A tyrosine, set just after a proline in a helix, stands out at this site on the antitoxin Xre-like helix-turn-helix domain-containing protein from Rhizobium. The binder is a nanobody, numbered sequentially along its chain rather than by an antibody scheme. All structures here are computed predictions, and every outcome is judged from the modelled interface, not measured.

Target sequence: MDPIPSIVLKIAREFLGLSQDQIAILLGIARSTVQRIERGDDVAEPYVSVVRRFYEDQGIQFLTPADGEGWGLRNTNLVSGRTALNTLANIPRSKRAKPLPTDQS

Starting nanobody: QVQLVESGGGLVQAGGSLRLSCTASGRTSDIISMAWFRQAPGKEREFLATVNVIGDGTYYMDSVKGRFTISRDKGKNTVYLQMDSLKPEDTAVYYCTALRLGRSSSRYWGQGTQVTVSS

The first mutant combines S33D in CDR1 with L101M in CDR3. The starting nanobody has no reliable placement on the target, so neither old residue has known partners. Predicted affinity decreases. The mutant also lacks a dependable pose, leaving no contacts to explain the drop.

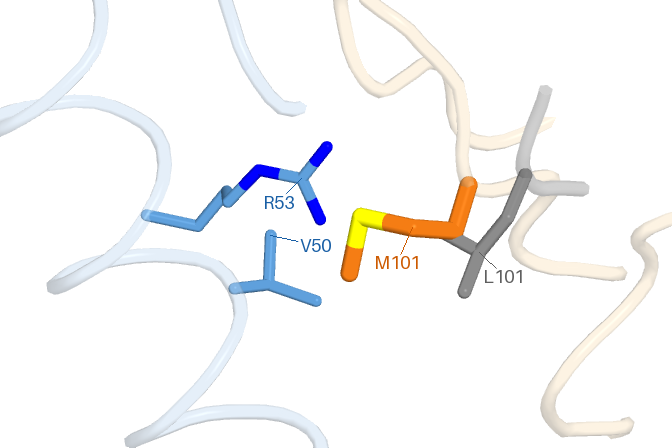
L101M near target V50 and R53, with the old binder overlaid on the new pose (old side chain gray, new orange, target blue). Each close-up shows one of several predicted models, with close polar atoms joined by dashes; only those that persist from model to model count as bonds in the text.

Next, L101F and S104Y change CDR3 of the same unplaced parent sequence. The pair is predicted to stabilize the complex greatly and is kept. A defined pose emerges: F101 rests against target V50, R53 and F54, while Y104 forms a main-chain hydrogen bond with target D57. An aromatic ring plausibly suits this largely nonpolar helix face, though the two mutations cannot be separated here.

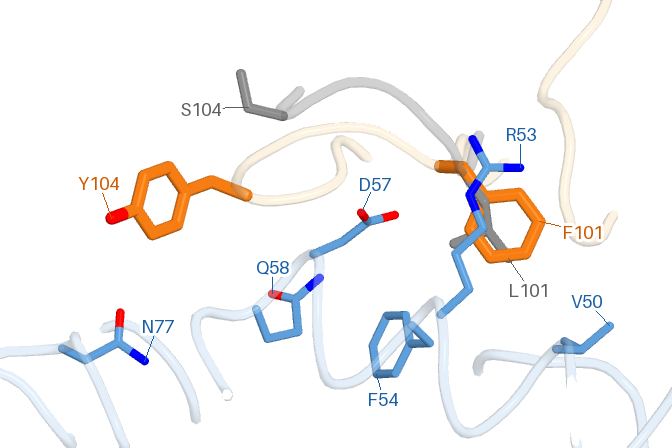
L101F and S104Y beside target V50, R53, F54, D57, Q58 and N77.

G57N and G102A replace glycines whose backbones hydrogen-bond to target Y47 and D57, respectively. Predicted affinity falls sharply. No reliable pose remains. Either new side chain might crowd the interface or distort its loop.

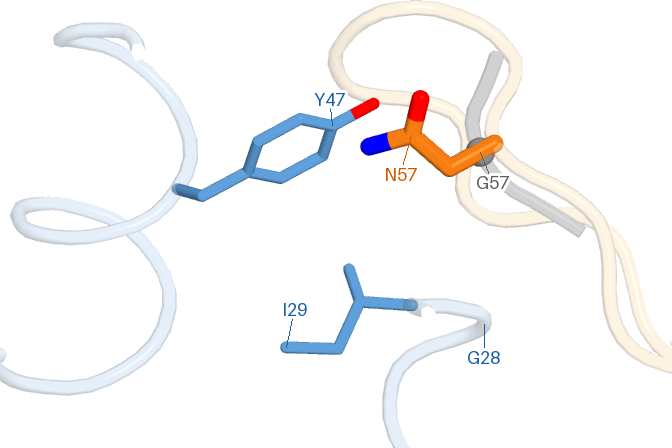
G57N, overlaid on the parent's pose, near target G28, I29 and Y47.

L99Y enlarges a CDR3 leucine that lies against target L26. This is predicted to destabilize the complex. The tyrosine reaches target L26, L27 and F54 and hydrogen-bonds to Q58, but the pose shifts and binder S105 loses its own bond to Q58. The ring may fit only by displacing the nanobody.

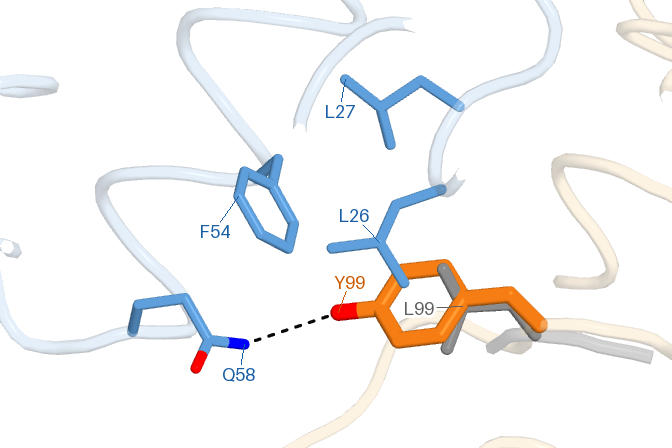
L99Y among target L26, L27, F54 and Q58.

F101Q puts a polar amide in place of the ring contacting target V50, R53 and F54. Predicted affinity drops steeply, and the model can no longer place the binder with confidence. This single mutation suggests that nonpolar packing at 101 anchors the interface.

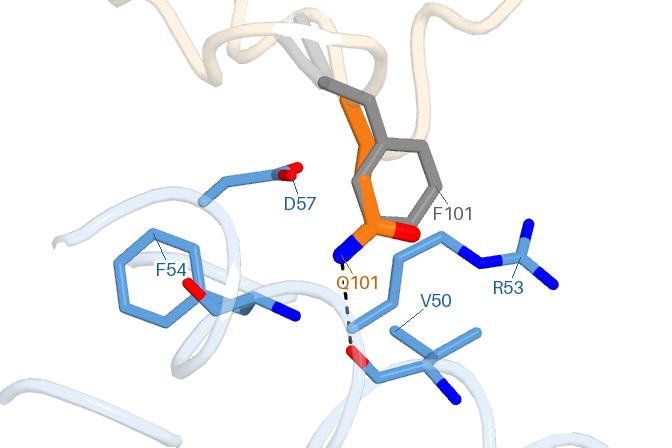
F101Q near target V50, R53, F54 and D57.

Y104A trims the residue whose main chain bonds to that of target D57. The complex is predicted to be much less stable. Alanine only grazes D57, binder D30 loses its salt bridge to target R53, and binder N52 loses contacts with target G28 and Y47. Since alanine has the same backbone groups, the tyrosine ring probably helps by holding CDR3 in shape.

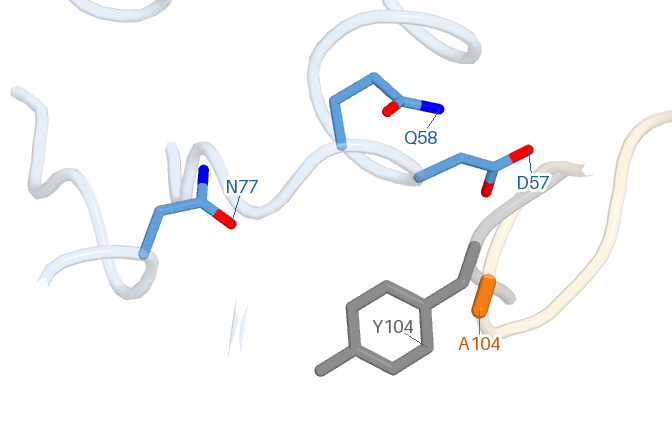
Y104A beside target D57, Q58 and N77.

In CDR2, Y59V replaces a tyrosine that hydrogen-bonds to target D21 and leans on A24 and I25. Predicted affinity increases, and this mutant becomes the parent sequence. Valine retains A24 and I25 and adds G28, I29 and K95. The framework gains contacts too, F37 with target I91 and D62 with target K95 and R96, although some others, including binder D30's salt bridge, disappear. A compact branched side chain seems to let the surfaces settle closer.

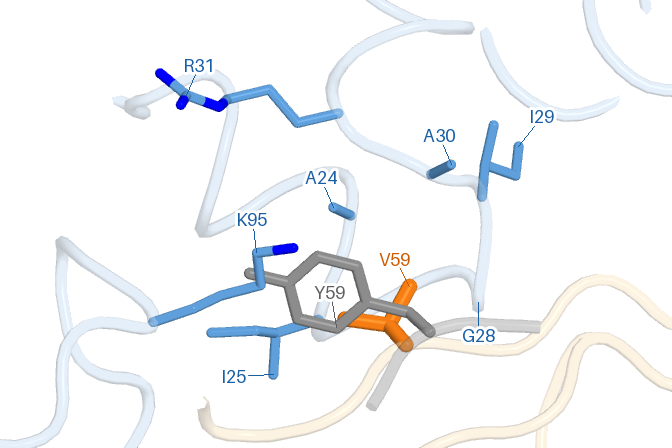
Y59V among target A24, I25, G28, I29, A30, R31 and K95.

L99Y returns on this new parent, where the leucine touches target L26 and F54. Again the mutation is predicted to destabilize the complex. Tyrosine adds target L27 and T87, while binder I32 loses L27. In both backgrounds, extra contacts seem not to compensate for disturbing the neighbors.

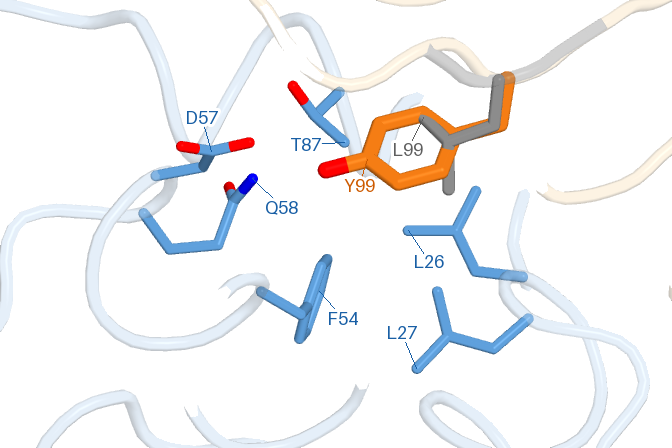
L99Y with target L26, L27, F54, D57, Q58 and T87.

G57S adds a hydroxyl-bearing side chain where the glycine backbone bonds to target Y47. Predicted affinity is essentially unchanged, and the parent stays. Serine lies against Y47 and hydrogen-bonds to it and to the target G28 backbone. These bonds may merely replace ones to water, but position 57 evidently has room for a small side chain.

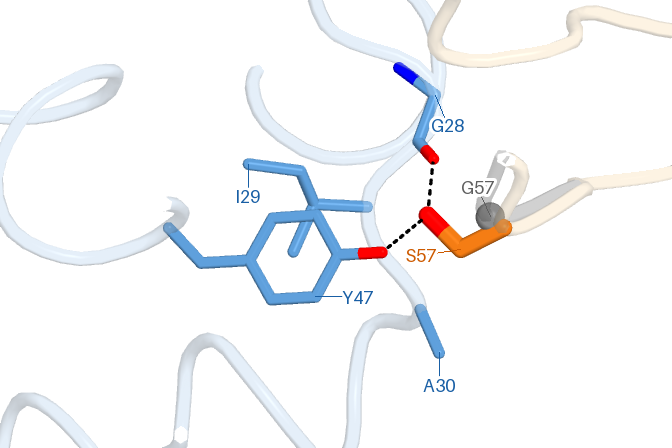
G57S near target G28, I29, A30 and Y47.

The next mutant pairs G55T with R107N. The backbone of binder G55 bonds to target Y47, while R107 bonds to the backbones of target T87 and A89 and rests on I91. A large decrease in affinity is predicted. T55 touches Y47 without the hydrogen bond, N107 only brushes target L26 and I91, and binder V59 loses target I25. Threonine's branching might strain CDR2, or asparagine may be too short and polar for its site.

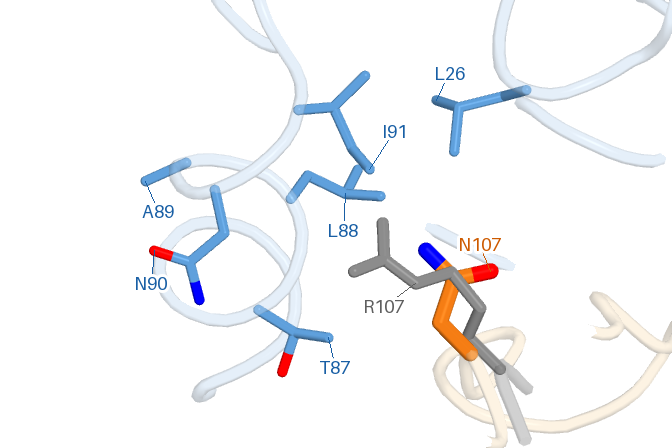
R107N near target L26, T87, L88, A89, N90 and I91.

L99G and F101A strip back the CDR3 side chains covering target L26 and F54, and V50 and R53, respectively. Together they are predicted to destabilize the complex severely. The pose becomes uncertain, as might be expected when so much hydrophobic surface is removed.

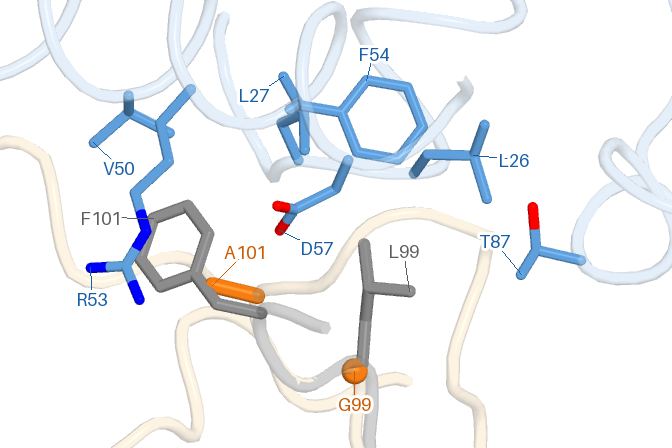
L99G and F101A, overlaid on the parent's pose, near target L26, L27, V50, R53, F54 and D57.

N52M and V59G both alter CDR2. Binder N52 bonds to the target L27 backbone and touches G28 and Y47, while V59 sits against target A24, I25, G28, I29 and K95. Predicted affinity decreases greatly, with no trustworthy pose. Methionine cannot supply the amide's hydrogen bond and glycine cannot supply valine's packing, so either loss could be responsible.

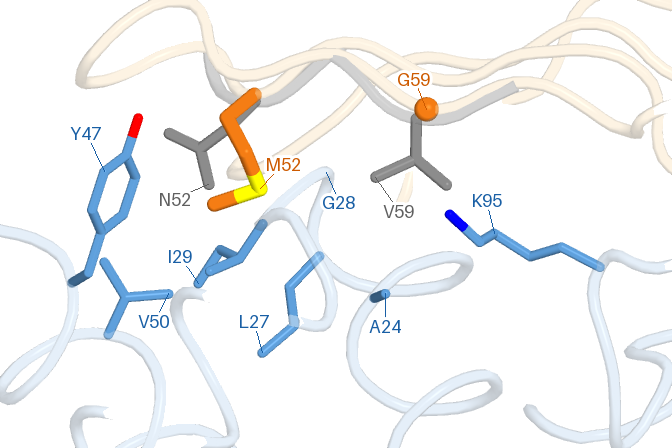
N52M and V59G, overlaid on the parent's pose, near target A24, L27, G28, I29, Y47, V50 and K95.

F101E and R103F replace the ring on target V50 and R53 and an arginine that skims target D57 and T76. The pair is predicted to destabilize the complex. E101 lies near the like-charged D57, F103 finds no consistent partner, and binder G55 loses its bond to target Y47. Charge repulsion and lost packing are likely contributors.

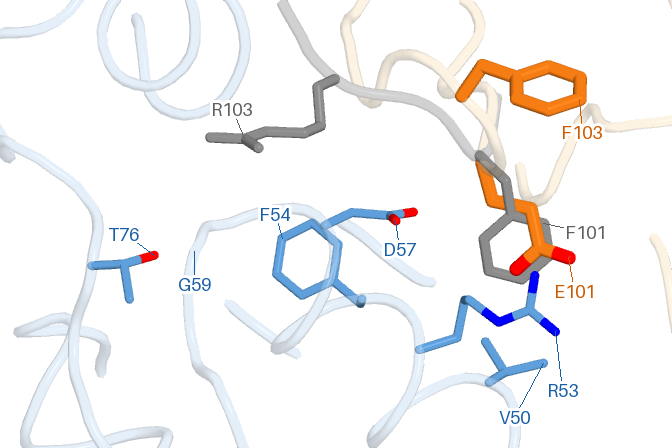
F101E and R103F near target V50, R53, F54, D57, G59 and T76.

I32V shortens a CDR1 side chain resting on target L27. It leaves predicted affinity about level and is not kept. Valine still reaches L27, so the extra carbon seems dispensable. Contacts gained elsewhere, including a salt bridge from binder D62 to target K95, bring no clear benefit.

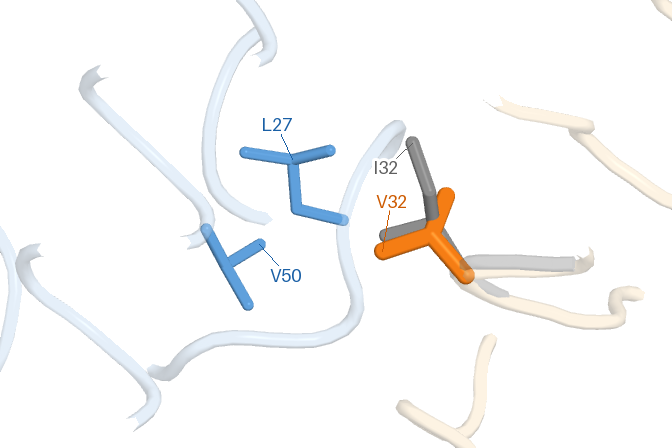
I32V beside target L27 and V50.

G55F and G57S together replace the CDR2 glycines whose backbones bond to target Y47. The combination is predicted to stabilize the complex and becomes the parent sequence. F55 nestles against target I29, P46, Y47 and V50, and S57 bonds to the target G28 backbone. Because G57S alone is neutral, the gain probably comes from the ring covering this hydrophobic patch, though G55F is not tested alone.

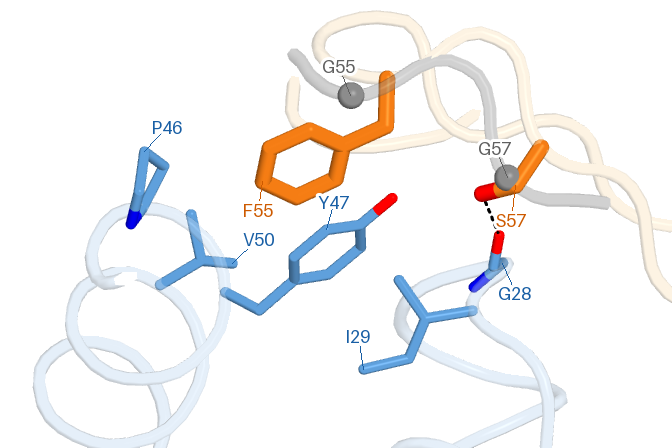
G55F and G57S with target G28, I29, P46, Y47 and V50.

R107L replaces the arginine that bonds to the target T87 and A89 backbones and lies against T87 and I91. Predicted affinity hardly moves, so arginine stays. Leucine retains only I91, and framework contacts with target N90 and K95 are lost. The arginine's hydrogen bonds thus appear dispensable, at least when nonpolar contact with I91 remains.

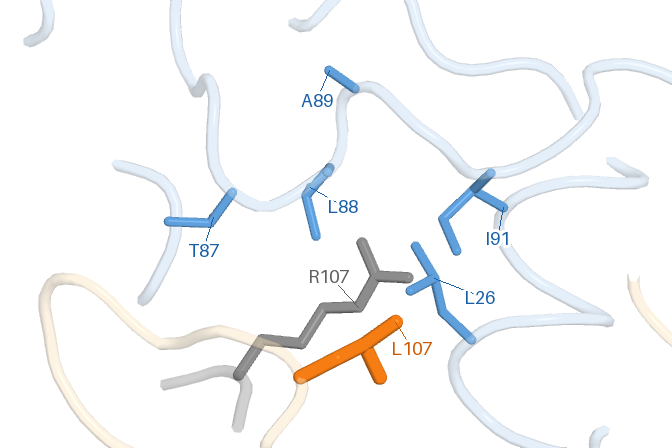
R107L near target L26, T87, L88, A89 and I91.

The best design overall carries G55F, G57S, Y59V, L101F and S104Y. Its interface is confidently modelled, and its predicted affinity is far above that of the starting nanobody.

Final nanobody: QVQLVESGGGLVQAGGSLRLSCTASGRTSDIISMAWFRQAPGKEREFLATVNVIFDSTVYMDSVKGRFTISRDKGKNTVYLQMDSLKPEDTAVYYCTALRFGRYSSRYWGQGTQVTVSS

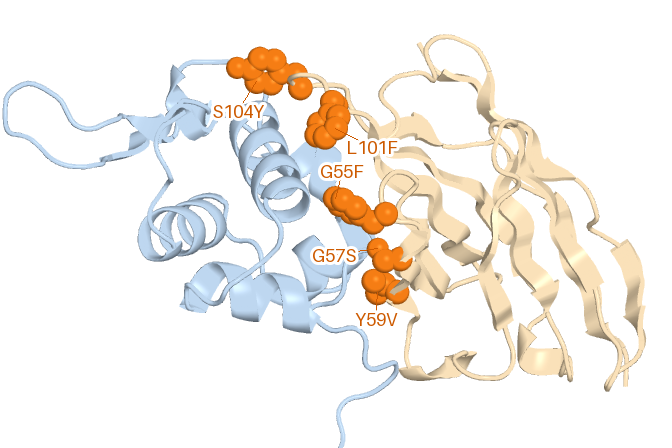
The final complex, with the target pale blue, the binder pale orange and the changed side chains as orange spheres.

For this target, the predictions favor hydrophobic side chains sized to each patch. In CDR3, that means phenylalanine at 101 against target V50 and R53, and leucine at 99 against target L26 and F54. Tyrosine at 104 is favored over alanine, perhaps as loop support, since it has no clear target contact in the final model. In CDR2, the predictions favor a compact valine at 59 against target A24 and I25, and probably an aromatic ring at 55 beside target P46 and Y47. Glycine or serine suits 57.

Binder N52 and G102 hydrogen-bond to the target and are safest retained, though each is changed only alongside another mutation. The framework adds contacts along the target loop from N90 to A97, while position 32 tolerates valine and 107 tolerates leucine. The predictions argue against polar or acidic residues at 101, tyrosine at 99, and paring the hydrophobic anchors down to alanine or glycine.